# A nanobody against a lupin FAS1 domain

Our target is the FAS1 domain-containing protein of *Lupinus luteus*.

Target sequence: MKNQASGVIGDFNKAQQDAGITIFVPRDAAFARLPQSLKIQSLPADKKALVIEYHAIHSYYGADILKILVNPFEPTLATEVTNATSFRFSIAQFKGYVVIHTGIGKRSVVMETIYDRKPLAIYSVSDVLLPRDIFQ

Starting nanobody, numbered sequentially along the chain: EVQLQASGGGLVQAGGSLRLSCAASRSILNMILMGWYRQAPGKQRELVASILPSGRANYPDSVKGRFAISRDNAENTVYLQMNSLKPEDTAVYYCNTLTLGGQQFWGQGTQVTVSS

In silico complex, binder last:
Amino acid sequence: MKNQASGVIGDFNKAQQDAGITIFVPRDAAFARLPQSLKIQSLPADKKALVIEYHAIHSYYGADILKILVNPFEPTLATEVTNATSFRFSIAQFKGYVVIHTGIGKRSVVMETIYDRKPLAIYSVSDVLLPRDIFQ
Amino acid sequence: EVQLQASGGGLVQAGGSLRLSCAASRSILNMILMGWYRQAPGKQRELVASILPSGRANYPDSVKGRFAISRDNAENTVYLQMNSLKPEDTAVYYCNTLTLGGQQFWGQGTQVTVSS
């Protein structure tokens, strides 16, 4: 086993490191509402990958933890591949819902649990998470 | 509308190895997550391995250190290398993709049977 170099595909020798992952996926309707200037599929490949990784947190947050989580500067997987201060978002609660705010657009509401079994959690969200690091 | 073709299952003795392949009908470069799940009779489908576009992989404790997921973006294929197989790994294995828009696409399962 040996892959030391590429950013193109996963590094095979890292298979053992794992803090878990939490992923937020917007509903299809959220994508349909995006203005043309904010369409993610038209971004250069490196920026598209950062937006995709902005929807994931390198920690497993099951529903019990997520519903009490408050962090105005939650790091994402995009934070890990850039620097410690960028590509963060706010997680908090509002009227009994978990909400995410990126600084751009409406707050995104965590809606349904798609999968929740350690080490992976996946939730749907009401709006696309747009990093102001790319779109501001 | 993404079609996934899983292959590589079979019968193997405990301690043996298998490599599963999942070929996608479209580019896998923009999927937020690709992975393998398994389902044994009477149990819920559970994650076995997942991989992000960056190549970061994630595994439950039950397979960590024995299974390795990898992706080949040029061939639109994801692999699961399964080593040190145990009878409890016996299941139907499904590959899965998750788009950023929340759509999931599932392959047809491939049976893995590990005899003692």

Every structure and outcome here is a model's prediction, plausible but not confirmed by measurement.

## The CDR3 loop and the edge of CDR2

We begin with G101S, in the binder's CDR3. This candidate is predicted to associate about as readily as the starting design, our incumbent. Gly101 only grazes the target, whereas serine hydrogen-bonds to the target's Asp28 and rests against Phe31. Meanwhile, the binder's Leu52 and Arg56 lose their packing on the target's Ile21 and His58 respectively, which may cancel the gain. We keep the glycine.

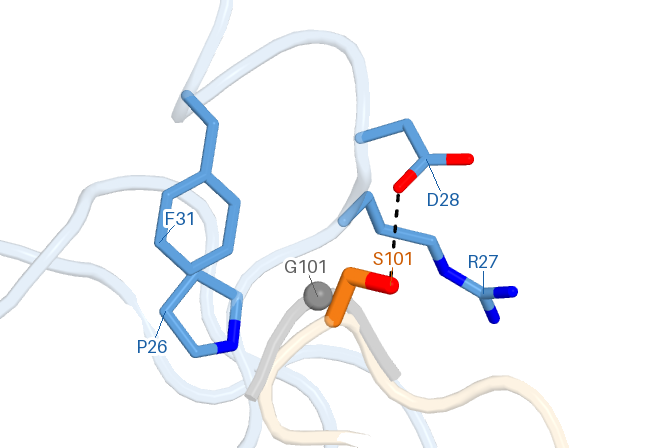
G101S beside the target's Asp28 and Phe31, with the old side chain in gray, the new one in orange and target residues in blue. The close-ups each come from a single predicted structure, whose polar contacts are dashed; some don't hold up in repeat predictions, and the text doesn't count them.

Now take R56Y, in CDR2. With this mutation, the complex is expected to be about as stable as before. Arg56 lies against the target's His58 and forms a salt bridge with Glu80. Tyrosine gives up that bridge, but adds a hydrogen bond to His58 and reaches Leu77. It looks like an even trade, and the incumbent stays.

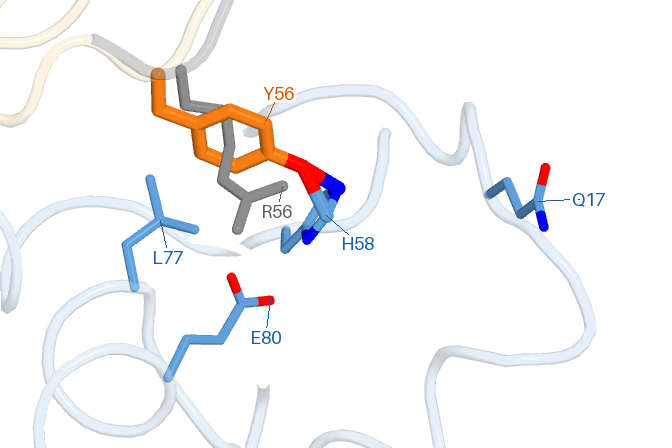
R56Y with the target's His58, Leu77 and Glu80.

The next candidate combines R56K with G101S. In the model, it performs on a par with the incumbent. Lysine preserves the positive charge and the bridge to the target's Glu80, and it touches His58 and Leu77. Serine again finds the target's Asp28, while the binder's Leu47 loses its packing against the target's Tyr115. Neither mutation is carried forward.

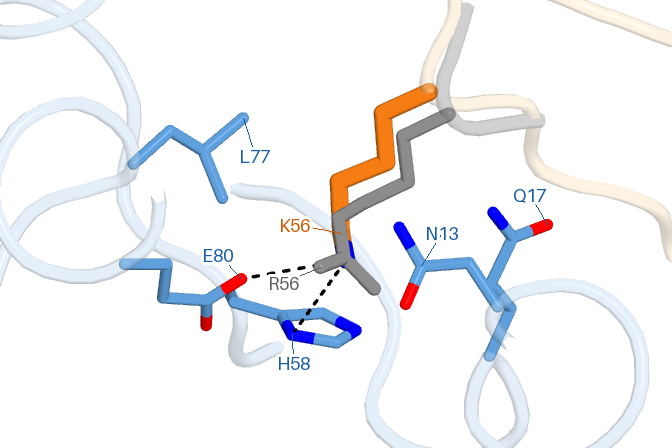
R56K near the target's His58, Leu77 and Glu80.

What about T99S, in CDR3? This variant is predicted to associate about as readily as the incumbent. Threonine and serine both merely brush the target's Val25, so the methyl group we remove probably does little at the interface. Thr99 remains.

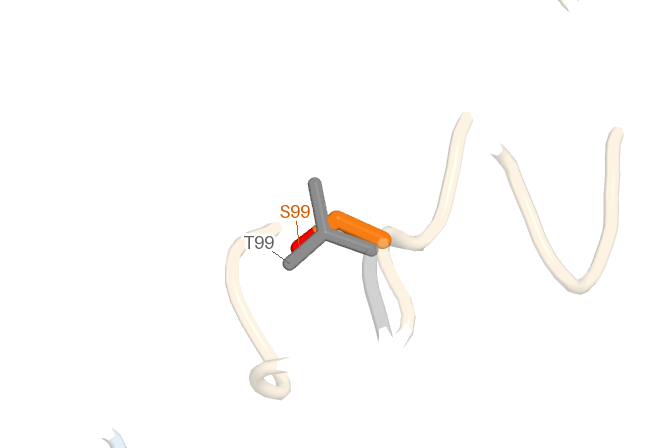
T99S, with no target residue near enough to be drawn.

One position along, suppose the binder acquires L100E. The complex is expected to be far less stable. Leu100 nestles against the target's Pro26, Phe31 and His55. With glutamate, the model cannot place the binder reliably, so we have no new contacts to read. The likely trouble is that a carboxylate must shed its water to enter a largely nonpolar patch. We keep the leucine.

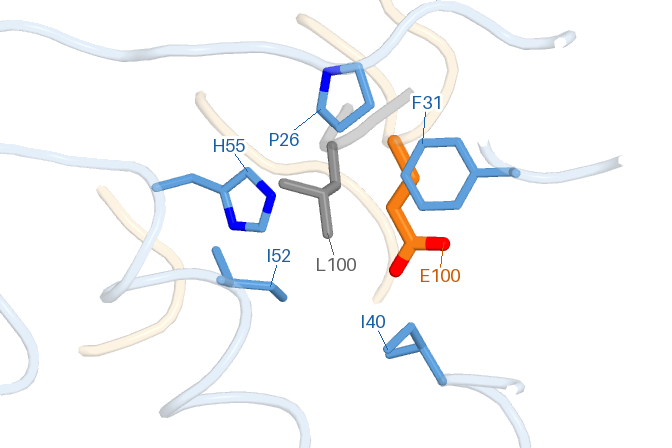
L100E with the target's Pro26, Phe31, Ile52 and His55.

## CDR2 and the surface around the target's Ile21 and Glu53

We move to CDR2 with P53R. Against the target, this form is predicted to perform better than the incumbent. The binder's Pro53 rests on the target's Ile52. Arginine instead lies against Ala49 and makes a salt bridge with Glu53, in the same helical stretch of the target. Giving that acid a positive partner plausibly explains the gain, even though the binder's Asn58 eases away from the target's Ile21. This candidate becomes the incumbent.

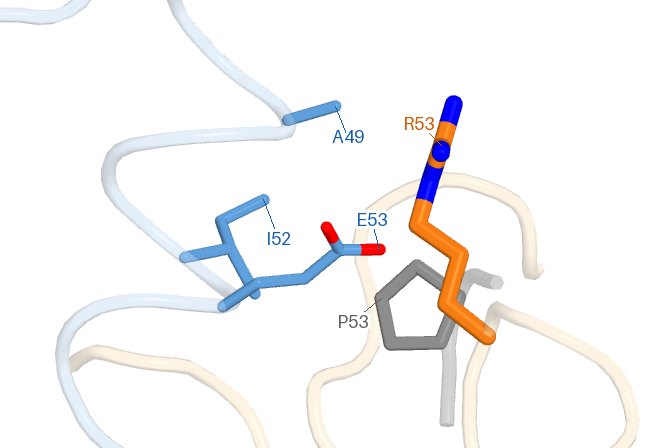
P53R beside the target's Ala49, Ile52 and Glu53.

On that background come L52W and N58V together. The variant is predicted to associate far more readily than the incumbent. Leu52 touches the target's Ile21 and Leu77. Tryptophan keeps both, spreads onto Ile23, Ile52, Glu53 and Ala56, and hydrogen-bonds to Glu53. A broad ring with an NH donor seems well suited to a hydrophobic surface bordered by an acid.

At binder position 58, asparagine only skims the target's Gly20, Ile21 and Pro119, while valine settles against them. Neighbours shift too: Arg53 moves from the target's Ala49 to Ile52, and the binder's Ile32 and Leu98 let go of the target's Ile23 and Val25. We cannot divide the credit from this candidate, and both mutations enter the new incumbent.

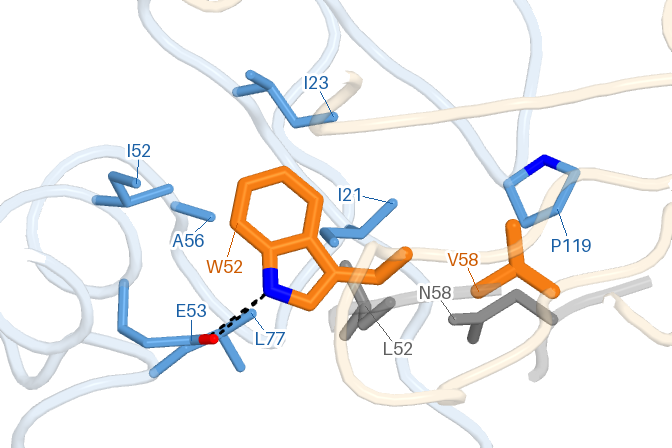
L52W and N58V among the target's Ile21, Ile23, Ile52, Glu53, Ala56, Leu77 and Pro119.

Now R56Y returns. Assuming the binder acquires it here, the modelled complex is more stable. In the incumbent, Arg56 hydrogen-bonds to the target's His58, touches Leu77 and pairs with Glu80. Tyrosine keeps the His58 contacts and leaves the other two. It lies instead against the target's Gly20 and Ile21, with a hydrogen bond to the Gly20 backbone.

Remember that this same mutation is neutral in the starting design, where it makes no such backbone bond. Presumably the altered CDR2 neighbours let the ring sit differently, so a mutation's value can depend on its surroundings. Tyr56 joins the incumbent.

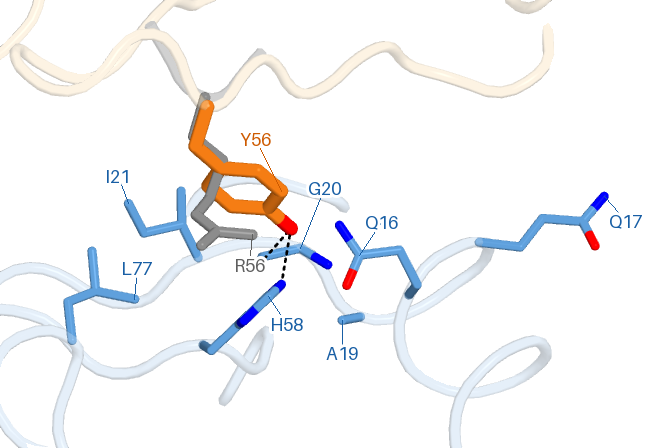
R56Y with the target's Gly20, Ile21, His58 and Leu77.

Next is S54R. This form is predicted to perform on a par with the incumbent. Ser54 hardly reaches the target's Glu53, whereas arginine forms a salt bridge with it and touches Val81. The binder's Lys64 also pairs with the target's Asp18. Why no gain? Perhaps Glu53 is already served by the binder's Arg53, and surface salt bridges are often worth little. Ser54 stays.

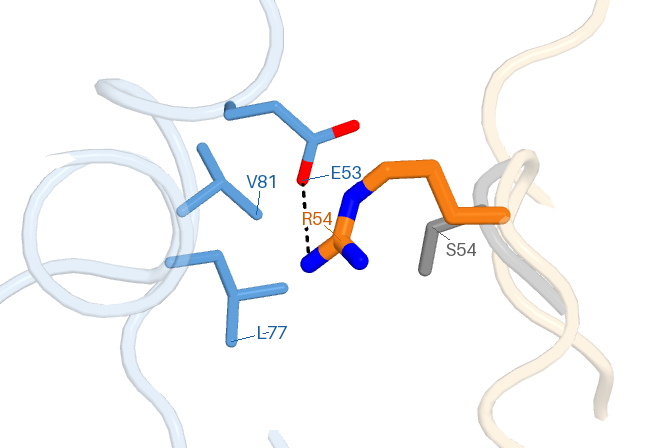
S54R near the target's Glu53, Leu77 and Val81.

Then we have R53I, which is computed to associate about as readily as the incumbent. Arginine leans on the target's Ile52 and bridges to Glu53, while isoleucine makes only glancing contact with either. The contacts do not explain why that loss is tolerated, though the bridge may matter less now that Trp52 engages the same residues. We retain Arg53.

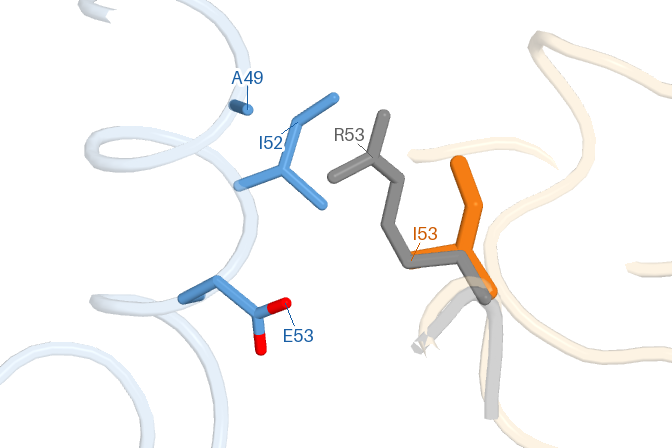
R53I beside the target's Ala49, Ile52 and Glu53.

## CDR1 and its neighbours across the hydrophobic face

Suppose the binder takes on I32W in CDR1 along with Y56V. The complex is expected to be far less stable. Ile32 touches the target's Ile52, and tryptophan extends this to Val25, Pro26 and His55. Valine at position 56 contacts the target's His58 and Leu77, but cannot make tyrosine's hydrogen bonds.

Elsewhere, the binder's Gly101 gains a backbone hydrogen bond to the target's Asp28, yet Arg53 loses its salt bridge and Leu100 comes away from the target's Pro26 and Phe31. The bulky tryptophan may displace Leu100, but either mutation could be responsible. The incumbent stands.

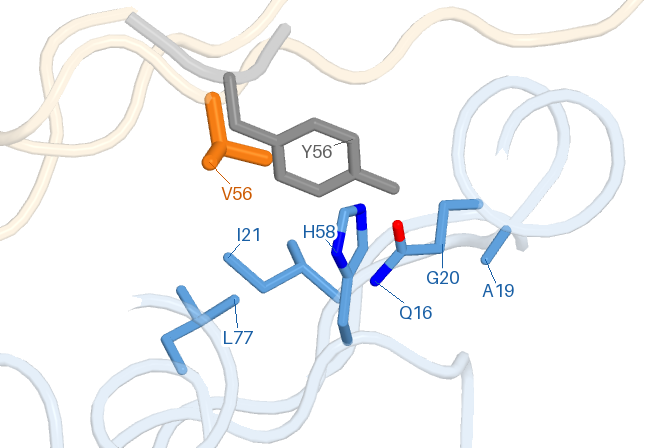
Y56V with the target's Gly20, Ile21, His58 and Leu77.

Our next pair is L33R and V58K. Against the target, this form is predicted to perform far worse than the incumbent. Leu33 sits on the target's Ile23 and Leu120, and Val58 on Gly20, Ile21 and Pro119. The model finds no trustworthy arrangement for the variant. Long, charged side chains probably suit these nonpolar spots poorly, although we cannot separate their effects. Neither is kept.

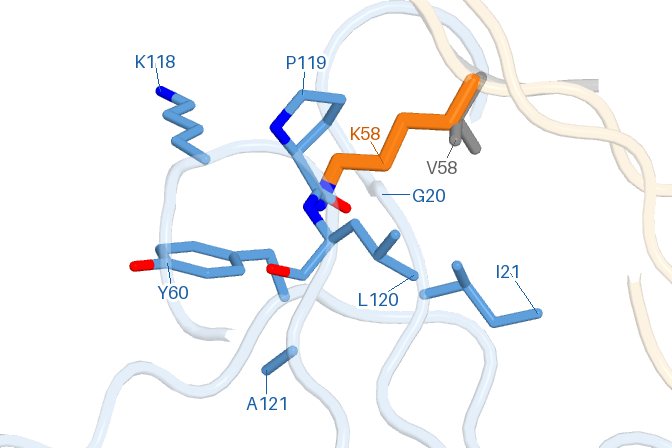
V58K, with the variant laid onto the incumbent's pose, near the target's Gly20, Ile21, Pro119 and Leu120.

Now consider W52N with L98W. This candidate is predicted to associate far less readily. Asparagine still hydrogen-bonds to the target's Glu53 and touches Ile21, but the rest of Trp52's broad footprint disappears, as does Arg53's salt bridge. In CDR3, Trp98 keeps leucine's contact with the target's Ile122 and adds Val25 and Ile114. One reading is that the hydrogen bond cannot stand in for the ring at position 52, although Trp98 may carry its own cost. We stay with the incumbent.

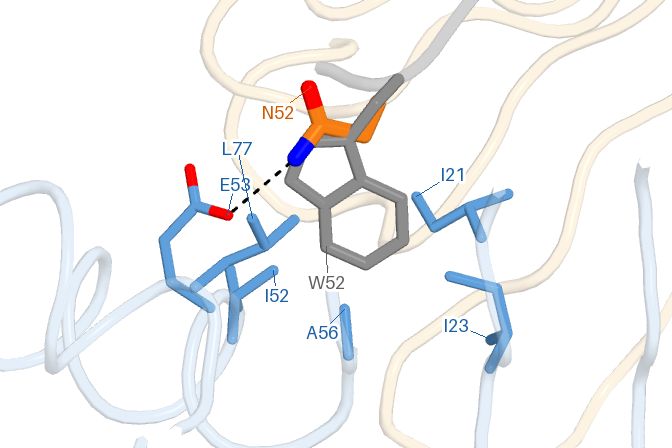
W52N among the target's Ile21, Ile23, Ile52, Glu53, Ala56 and Leu77.

If the binder acquires L33P alone, the modelled complex is far less stable. Leucine's packing on the target's Ile23 and Leu120 dwindles to a faint touch on Ile23. The binder's Arg53 and Leu100 also lose their hold on the target's Ile52 and Pro26 respectively. This single mutation points directly at position 33, though proline may act by bending the backbone as well as by shortening the reach. Leu33 stays.

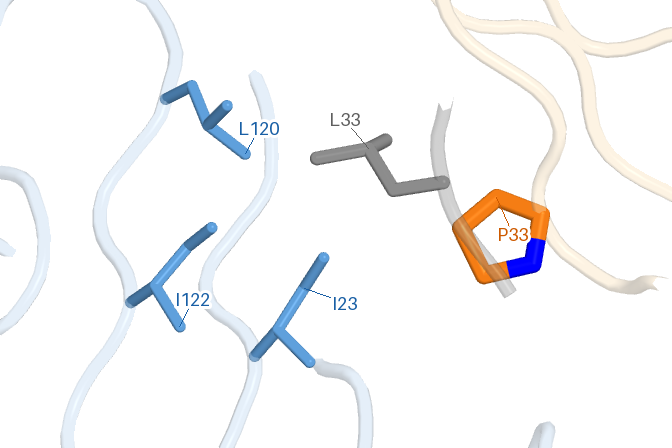
L33P beside the target's Ile23, Leu120 and Ile122.

Take L33M together with Y56D. In the prediction, this form performs far worse than the incumbent. Methionine holds on to the target's Leu120 but misses Ile23. Aspartate gives up tyrosine's contacts with the target's Gly20, Ile21 and His58, and puts a negative charge near Glu80. The binder's Arg53 loses its salt bridge as well. Repulsion and lost packing probably both contribute, and we carry neither mutation forward.

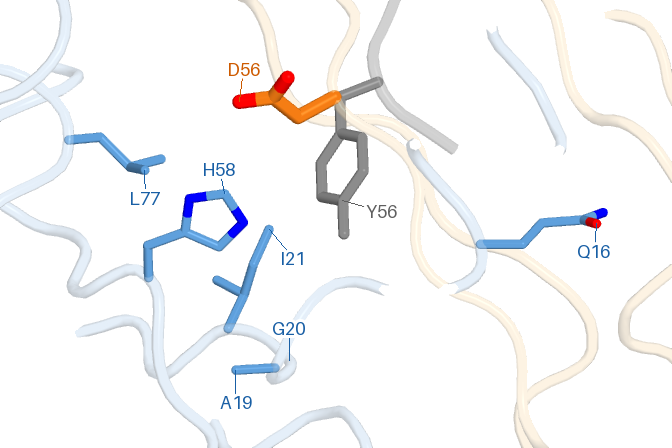
Y56D with the target's Gly20, Ile21, His58 and Leu77.

Here are W52L and Y56F, a variant predicted to associate less readily than the incumbent. Leucine shrinks the footprint of position 52 back to the target's Ile21 and Leu77. Phenylalanine still lies against the target's Ile21 and His58, but without a hydroxyl it loses the hydrogen bonds to Gly20 and His58. In the framework, Leu47 parts from the target's Tyr115. Added packing by the binder's Ile32 and Leu100 apparently does not compensate, and the incumbent remains.

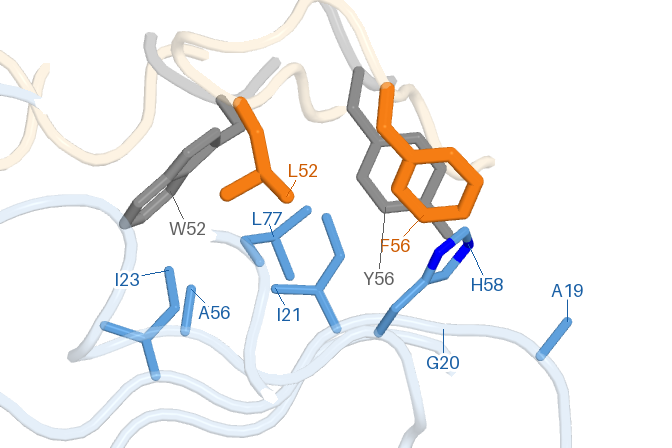
W52L and Y56F among the target's Gly20, Ile21, Ile23, Ala56, His58 and Leu77.

## The whole interface

The best design overall carries L52W, P53R, R56Y and N58V, all in CDR2, and is predicted to bind far better than the starting nanobody.

Final sequence: EVQLQASGGGLVQAGGSLRLSCAASRSILNMILMGWYRQAPGKQRELVASIWRSGYAVYPDSVKGRFAISRDNAENTVYLQMNSLKPEDTAVYYCNTLTLGGQQFWGQGTQVTVSS

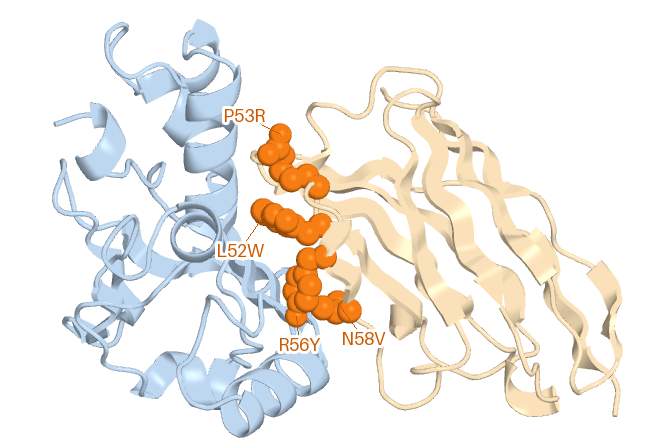
The whole final complex, with the target in pale blue, the binder in pale orange and the side chains changed by L52W, P53R, R56Y and N58V as orange spheres.

So what does this target want? The predictions favor a CDR2 that covers the surface around the target's Ile21. That means a large aromatic donor, tryptophan, at binder position 52, together with a compact nonpolar valine at 58. In that setting they favor tyrosine at 56, which both packs and hydrogen-bonds at the target's Gly20 and His58. Arginine at binder position 53 improves on proline, though isoleucine does about as well once the rest of the loop is in place.

Outside CDR2, the predictions favor keeping hydrophobic leucines at 33, against the target's Ile23 and Leu120, and at 100, against Pro26, Phe31 and His55. The framework's Tyr37, Leu47 and Pro60 cover the target's Tyr115 and Pro119, though no candidate tests them. The mutations tried at binder positions 54, 99 and 101 make little difference.

The designs that the predictions disfavor put charges on the nonpolar patches, proline at 33 or an acid near the target's Glu80, or they shrink the aromatics at 52 and 56. Extra bulk at 32 or 98 does not rescue the candidates that lose those rings.